Engineer: The target is a DUF433 domain-containing protein from Cyanophyceae.

Target sequence: MRVAQIVMDYLAYGWSVEEMCRQHPYLTYSEAHATMGYYFDHQEEIDQEIKQEWEQVQESIKESVPSPFYSRMKAKGLL

Starting nanobody sequence: QVQLVETGGGLVQAGGSLRLSCAASGRTSGIINMAWFRQAPGTEREFVALILGSVITNYADSVKGRFVISRDNDKNMAYLQMNSLKSEDTAIYYCGAGRPGYGGNLVTPEAYDYWGQGTQVTVSS

A model of the two together, with the target as the first chain:
């Protein structure tokens, strides 16, 4: 979905850029590399985005149809 | 090589609070997840809380709403604020740290490569 989810997948799974692109069909190698470079250079900004996205994911626990992202985070023991 | 040192344990009355600290030193670059586990005599190490990066957290059901994990990446510190303590919280608390790429569930001790010596928390009634 967003930069925050790409970074959260990296933090949770340690995915390479190749794996990120495999998991996100519309994400290019260039975009994945740029996302990670931006994250490491602007961690405070991206941490705020991650916090907001994480709060939304935790609220989705109440919904009947969890997203693929939710399922990946649950499998890691994050939810 | 990473070393972890827990501090802040002690004796506290039920209903009280303690704050545990975990300081990481050594080659700390690439440490992504930190967690607290606890062990009472005769039991296995039990998951308490984890923090992935600086803001992604999860907790064991038994401590949700009472404990708060946090992390200061600039200082390689993790904290566990423990409120409304119960006698069941009596245990040795261990800080664990891990790097990205572990393939399994993060609520198990196997997810963490480095451990501290532990700090005793005793909750009296």
């Amino acid at each position: 979905m967003r930069v925050a989810q790409i970074v959260m997948d990296y933090l949770a799974y340690g995915w390479s850029v190749e794996e990120m692109c495999r998991q996100h069909p519309y994400l290019t190698y260039s975009e994945a590399h740029a996302t990670m470079g931006y994250y490491f250079d602007h961690q405070e900004e991206i941490d705020q985005e991650i916090k907001q996205e994480w709060e939304q994911v935790q609220e989705s626990i109440k919904e009947s149809v969890p997203s693929p992202f939710y399922s990946r985070m649950k499998a890691k023991g994050l939810l | 090589q990473v070393q972890l040192v827990e501090t802040g344990g002690g004796l506290v009355q039920a209903g009280g609070s303690l704050r545990l600290s975990c300081a990481a030193s050594g080659r700390t670059s690439g440490i992504i997840n930190m967690a607290w586990f606890r062990q009472a005599p005769g039991t296995e190490r039990e998951f308490v809380a984890l923090i992935l990066g600086s803001v992604i957290t999860n907790y064991a059901d038994s401590v949700k709403g009472r404990f708060v994990i946090s992390r200061d990446n600039d200082k390689n510190m993790a904290y566990l604020q423990m409120n409304s303590l119960k006698s069941e919280d009596t245990a040795i608390y261990y800080c664990g740290a891990g790097r990205p790429g572990y393939g399994g569930n993060l609520v198990t001790p196997e997810a963490y490569d480095y451990w501290g010596q532990g700090t005793q928390v005793t909750v009296s009634s």

Analyst: All structures and outcomes here are computed predictions, not laboratory measurements.

Engineer: Numbering sequentially along each chain, what does N58F+G104D+V107E do to the nanobody?

Analyst: It ranks far lower than the start, our reference, and has no reliable pose. In the reference, binder Asn58 in CDR2 hydrogen-bonds to the backbone of target Gly77, while CDR3's Gly104 and Val107 meet target Lys76 and Gly77. Phenylalanine cannot supply that side-chain bond, though the new acids could also be responsible.

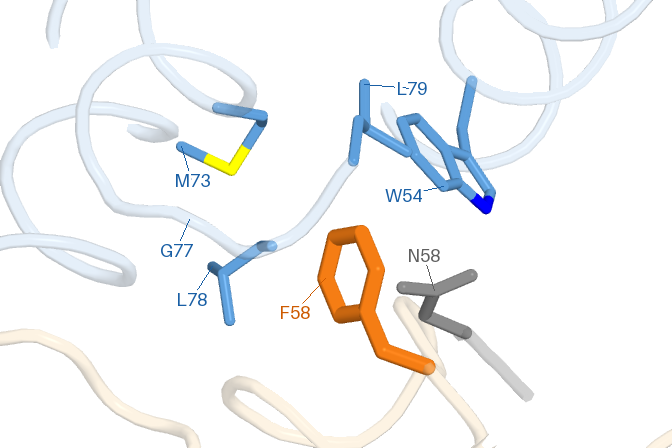
N58F near target Gly77 and Leu78, with the old side chain gray, the new one orange and target residues blue. The close-ups each come from a single predicted structure, whose polar contacts are dashed; only those that persist from model to model count as bonds in the text.

Engineer: What about L52Y+G53F+L106V?

Analyst: Binding is predicted to be much weaker, with no dependable placement. Binder Leu52 normally rests against target Leu11, Ala12 and Leu78, with Gly53 skimming Leu11 and Leu106 also covering Leu78. Adjacent aromatic rings may crowd this hydrophobic patch.

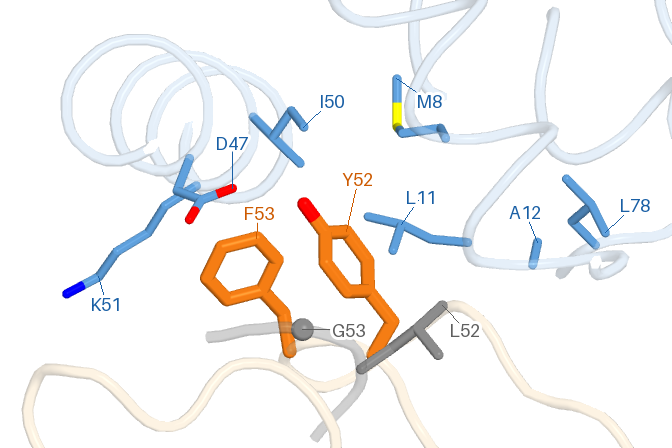
L52Y+G53F beside target Leu11, Ala12 and Leu78.

Engineer: And I56K+T57I+L106D?

Analyst: That ranks far lower, and its pose is uncertain. Binder Ile56 ordinarily nestles among target Met8, Ile50, Trp54 and Leu78, whereas Thr57 makes only glancing contact. Putting charges at 56 and 106 plausibly makes these greasy surfaces costly to bury.

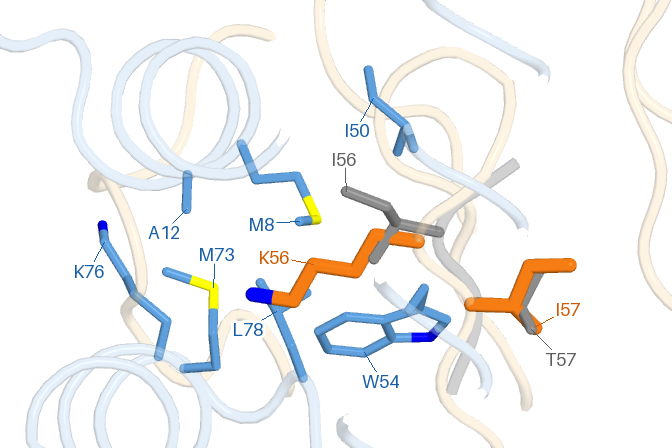
I56K+T57I overlaid on the reference pose, near target Met8, Ile50 and Trp54.

Engineer: How does V55T+G104K+V107Y fare?

Analyst: It is expected to be a much weaker binder, without a credible docking position. Threonine adds polarity where binder Val55 lies against target Ile50 and Lys51. Lysine at 104 brings like charge near target Lys76, and tyrosine adds bulk by target Gly77. Any of these could matter.

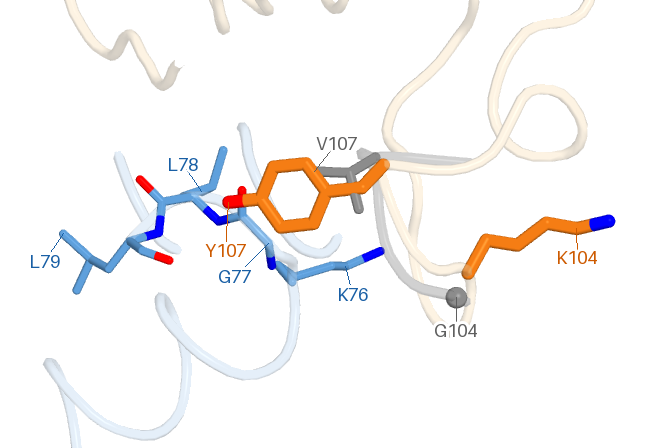
V107Y+G104K overlaid on the reference pose, near target Lys76 and Gly77.

Engineer: What happens with P100K+G104W+V107Q?

Analyst: The ranking falls sharply, and no trustworthy pose emerges. Binder Pro100 only brushes target Tyr10 and Gly14 in the reference, but may help shape CDR3. Replacing both it and Gly104 could disturb the loop's approach to target Lys76.

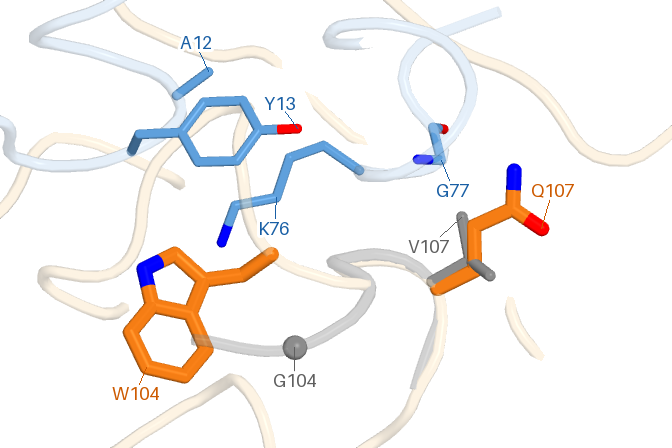
G104W+V107Q overlaid on the reference pose, near target Lys76 and Gly77.

Engineer: What does G104A do alone?

Analyst: It ranks about the same, so the reference stays. Binder Ala104 keeps the backbone hydrogen bond to target Lys76, although binder Tyr102 loses its own. A methyl group seems to fit here.

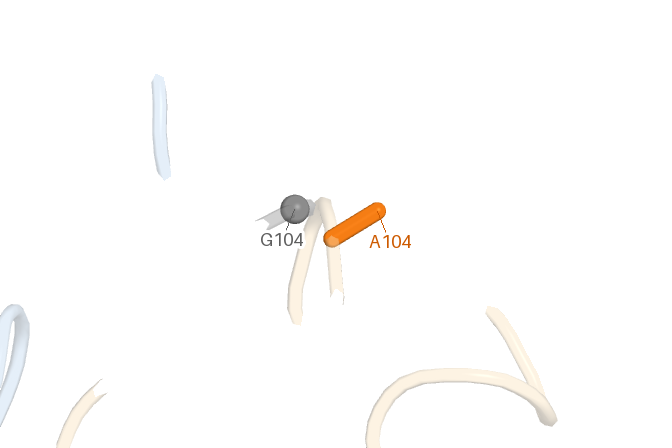
G104A, with no target residue close enough to be drawn.

Engineer: How about G53Y+V55A+P100A?

Analyst: It is predicted to bind far more weakly and cannot be placed reliably. The binder gains a ring beside target Leu11, trims the side chain covering target Ile50 and Lys51, and loses a loop-stiffening proline. Their effects cannot be separated.

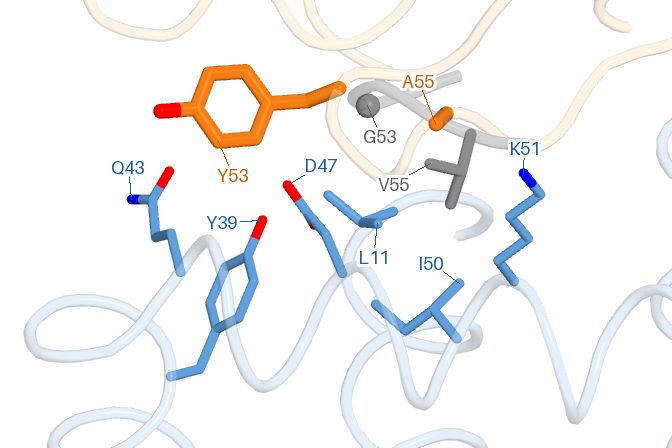
G53Y+V55A overlaid on the reference pose, near target Leu11, Ile50 and Lys51.

Engineer: What about N105E in CDR3?

Analyst: It ranks lower. Binder Asn105 grazes target Ala75, Lys76 and Gly77, while glutamate leans more firmly on the latter two, and binder Ser54 gains a hydrogen bond to target Asp47. No salt bridge to Lys76 appears, but the contacts do not explain the decline.

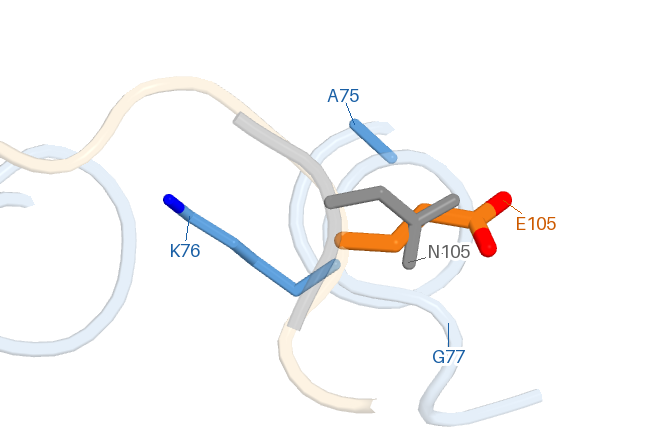
N105E beside target Ala75, Lys76 and Gly77.

Engineer: And G53D+T57K+L106I?

Analyst: A much weaker binder is expected, with its pose unresolved. Binder positions 53 and 57, previously in light contact near target Leu11 and Trp54, become charged. Isoleucine's branching might also strain the backbone bond between binder 106 and target Lys76.

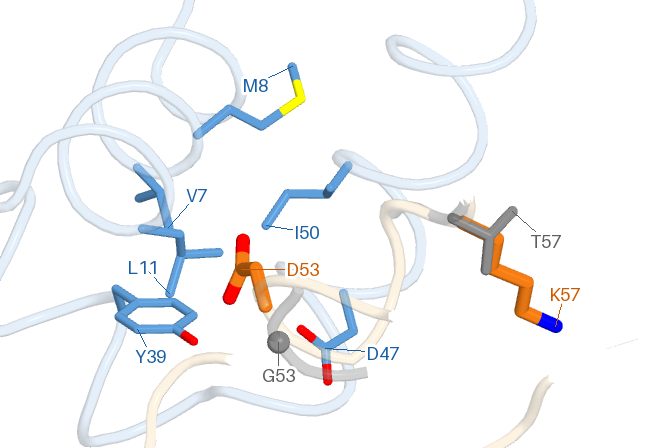
T57K+G53D overlaid on the reference pose, near target Met8, Leu11 and Asp47.

Engineer: Where does I56Y+N58M+G103Q land?

Analyst: It ranks far lower and lacks a convincing pose. Tyrosine may be too large for the target pocket that holds binder Ile56, and methionine cannot reproduce binder Asn58's bond to target Gly77. Binder Gly103, which skims target Lys76, also loses flexibility.

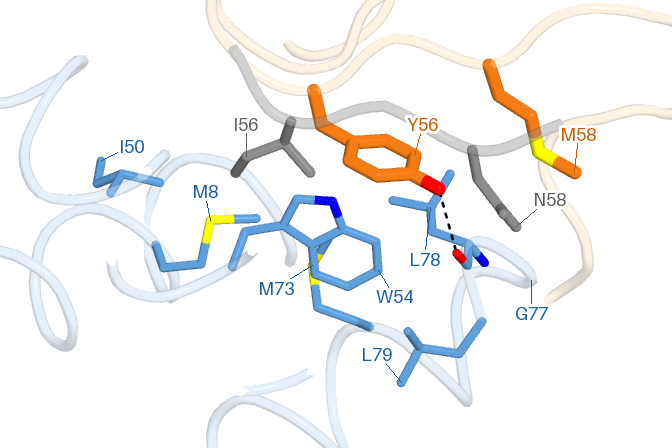
I56Y+N58M near target Met8, Ile50, Trp54 and Gly77.

Engineer: What comes of N105Q+L106F+V107T?

Analyst: It is predicted to bind more tightly and becomes the reference. Binder Phe106 keeps leucine's backbone bond to target Lys76 and its contact with Leu78, while also lying against target Ala12 and Lys76. Binder Gln105 settles onto Lys76, and Thr107 stays on target Gly77. Broader hydrophobic coverage is a plausible reason, but no substitution is isolated.

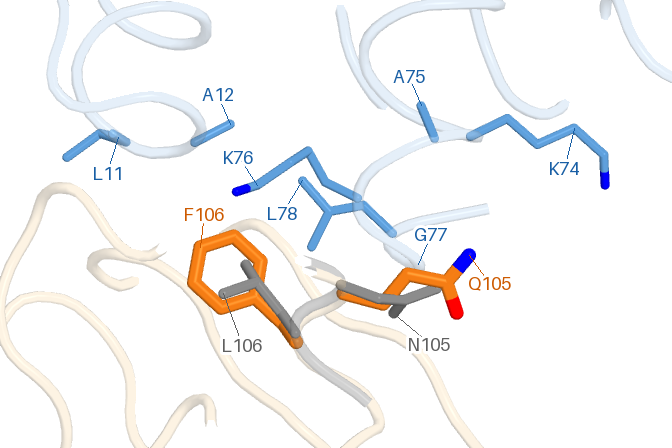
L106F+N105Q near target Ala12, Lys76 and Leu78.

Engineer: On that background, what does I56Y+N58V+G103P do?

Analyst: It ranks far lower, with no reliable pose. Again tyrosine replaces binder Ile56 and the hydrogen-bonding side chain at 58 disappears, while proline constrains CDR3. The revised residues at 105 to 107 do not compensate.

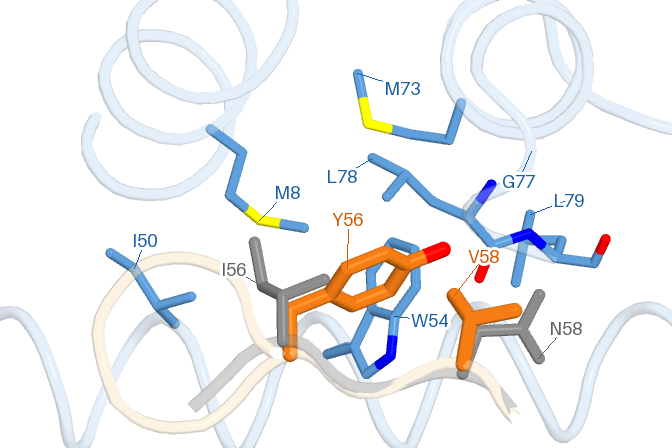
I56Y+N58V overlaid on the reference pose, near target Ile50, Trp54 and Gly77.

Engineer: And G104A on the current reference?

Analyst: This time it ranks higher and is carried forward. Binder Ala104 only brushes target Lys76, and the backbone bonds from binder 102 and 104 to it vanish. In CDR1, Ile32 leaves target Leu11, Asn33 bonds to that leucine's backbone, and Ile31 reaches target Tyr39. Binder Asp74 also nears the like-charged target Glu44. These mixed changes give no clear explanation, but the substitution's value evidently depends on its background.

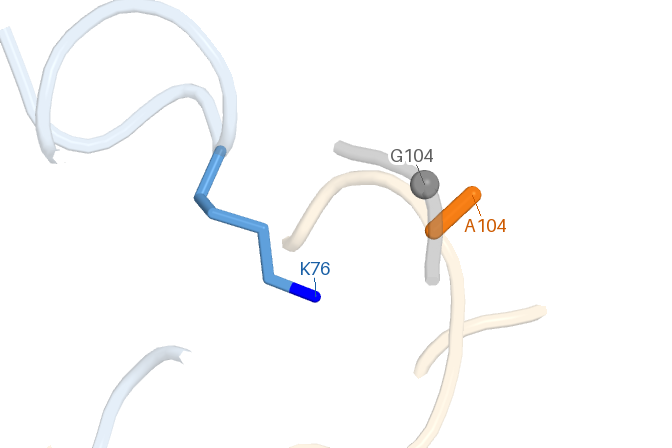
G104A beside target Lys76.

Engineer: What about I32M+N33S+G103N?

Analyst: Predicted binding is essentially unchanged, so the reference holds. Binder Met32 reaches target Leu11 and Phe40, where isoleucine has no steady contact. However, Ser33 loses the bond to Leu11, Asn103 loses glycine's backbone bond to target Lys76, and binder Ile31 and Pro100 leave target Tyr39 and Leu11. Gains and losses may cancel.

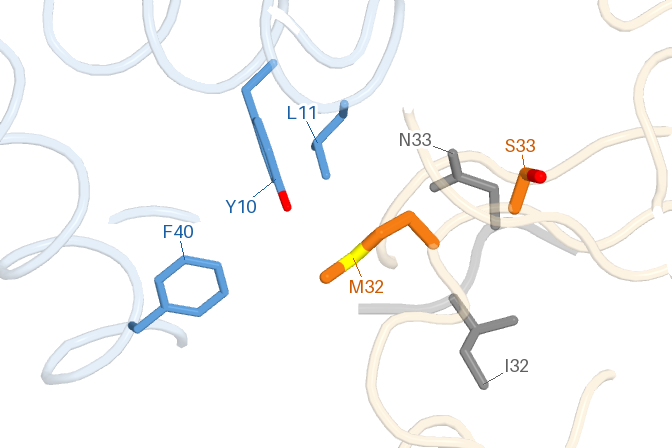
I32M+N33S near target Tyr10, Leu11 and Phe40.

Engineer: And I32M+N33S+Y102S?

Analyst: This is expected to be a stronger binder, and it becomes the reference. Binder Met32 again covers target Leu11 and Phe40, while binder 33, 100 and 101 give up contacts with Leu11 and Ile31 leaves target Tyr39. Binder Ser102 grazes target Lys76, replacing a tyrosine without steady contact. Compared with the previous trial, the advantage could come from Ser102, from keeping Gly103, or from both.

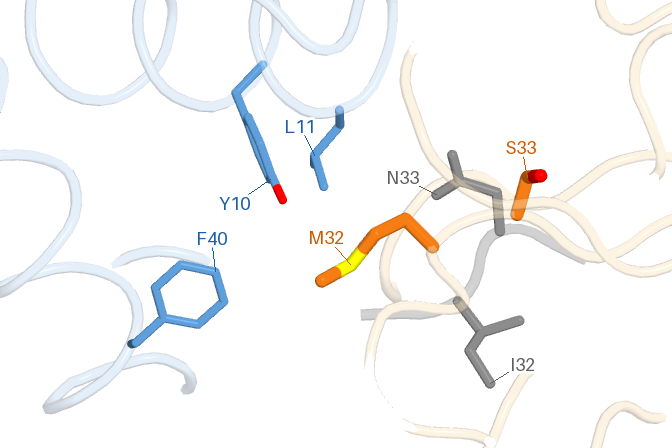
I32M+N33S with target Tyr10, Leu11 and Phe40.

Engineer: How does L50A+I56V+F106W compare?

Analyst: It ranks far lower and has no dependable placement. Binder Leu50, Ile56 and Phe106 all touch target Leu78 in the reference. Shortening the aliphatic pair may leave gaps, although the larger ring at 106 is a possible cause too.

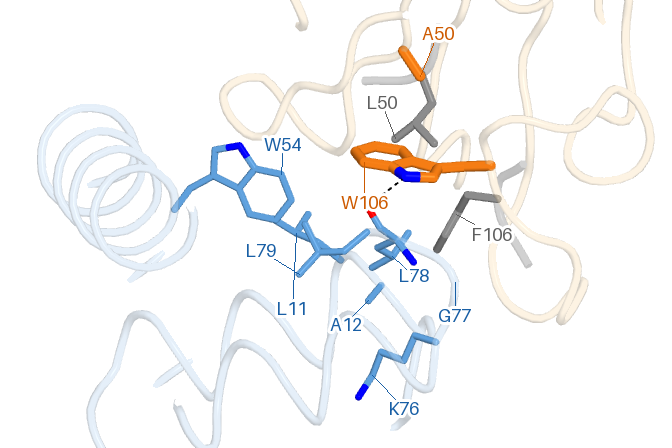
F106W+L50A near target Ala12, Lys76 and Leu78.

Engineer: What does I56P do by itself?

Analyst: It is predicted to bind much more weakly. Binder Pro56 rests on target Lys51, abandoning Met8, Ile50, Trp54 and Leu78. Binder Leu50 also loses Leu78, and Ser54's new contact with target Asp47 does not make up for it. This isolates position 56 as important, probably for both pocket filling and loop shape.

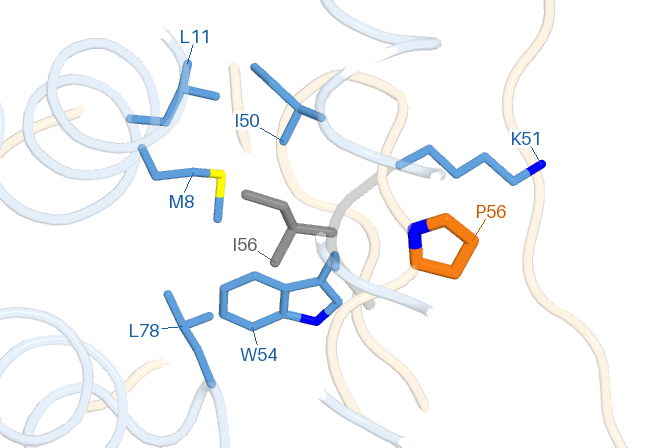
I56P among target Met8, Ile50, Lys51, Trp54 and Leu78.

Engineer: What about P100D+F106W+T107D?

Analyst: The ranking is about level, and the reference is retained. Binder Trp106 preserves the contacts with target Lys76 and Leu78 and hydrogen-bonds to target Ala12's backbone, while binder Asp107 stays on target Gly77. Binder Asp100 loses target Tyr10, which binder Met32 picks up in place of Phe40. Tryptophan can evidently fit, suggesting that L50A or I56V drives the drop seen with L50A+I56V+F106W.

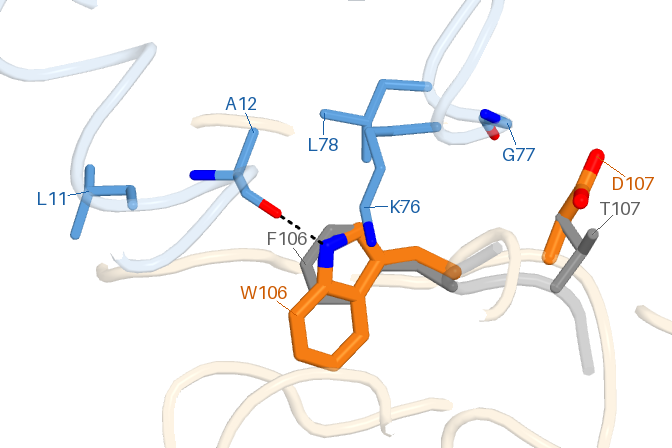
F106W+T107D near target Ala12, Lys76, Gly77 and Leu78.

Engineer: And G101F?

Analyst: It ranks far lower. Binder Gly101 skims target Tyr13 and Gly14, and phenylalanine presses onto Gly14. Binder Val55 gains target Asp47, but Met32 loses target Phe40 and Pro100 loses target Tyr10. The ring may displace neighboring parts of the binder.

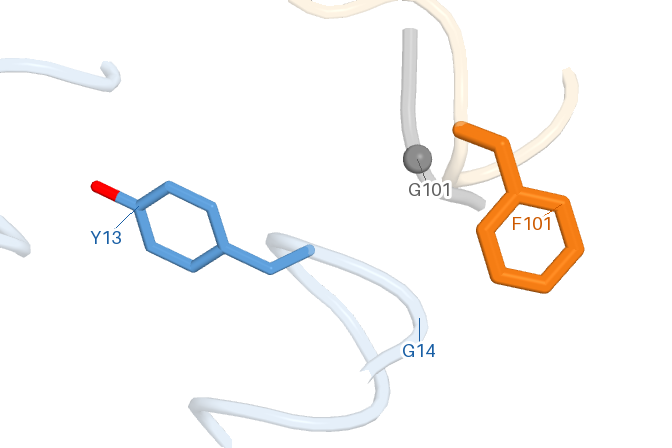
G101F beside target Tyr13 and Gly14.

Engineer: Which design is best overall?

Analyst: The one carrying I32M+N33S+Y102S+G104A+N105Q+L106F+V107T. It ranks far higher than the start, with moderate confidence in its predicted interface.

Final sequence: QVQLVETGGGLVQAGGSLRLSCAASGRTSGIMSMAWFRQAPGTEREFVALILGSVITNYADSVKGRFVISRDNDKNMAYLQMNSLKSEDTAIYYCGAGRPGSGAQFTTPEAYDYWGQGTQVTVSS

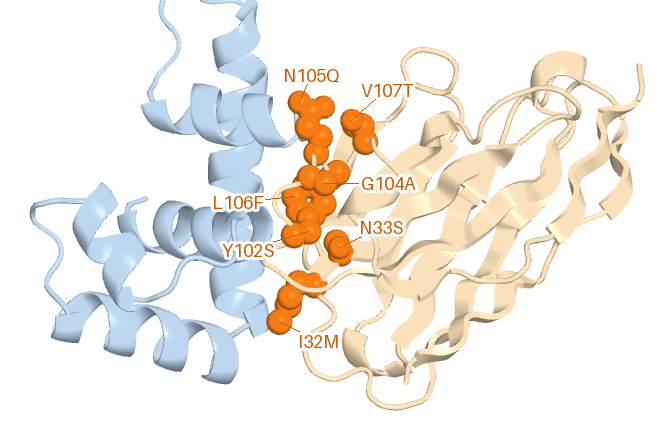
The final complex, with the target pale blue, the binder pale orange and side chains differing from the start as orange spheres.

Engineer: What does this target want from a binder?

Analyst: The predictions favor aliphatic side chains in CDR2: binder Ile56 among target Met8, Ile50, Trp54 and Leu78, with Leu50 and Leu52 also covering Leu78 and Val55 against target Ile50 and Lys51. Binder Asn58 supplies a hydrogen bond to target Gly77's backbone.

In CDR3, they favor an aromatic residue at 106, between target Ala12 and Leu78, with its backbone bonded to target Lys76. Binder Ala104 also bonds to Lys76 in the final model, Gln105 to target Ala75's backbone, and Thr107 rests on Gly77. In CDR1, binder Met32 extends the hydrophobic contact to target Leu11 and Phe40.

They disfavor proline at binder 56, phenylalanine at 101 and glutamate at 105, each tried alone. Grouped substitutions also caution, less specifically, against charging, enlarging or trimming CDR2's hydrophobic residues, replacing Gly53 or Asn58, and putting bulk or charge at 104.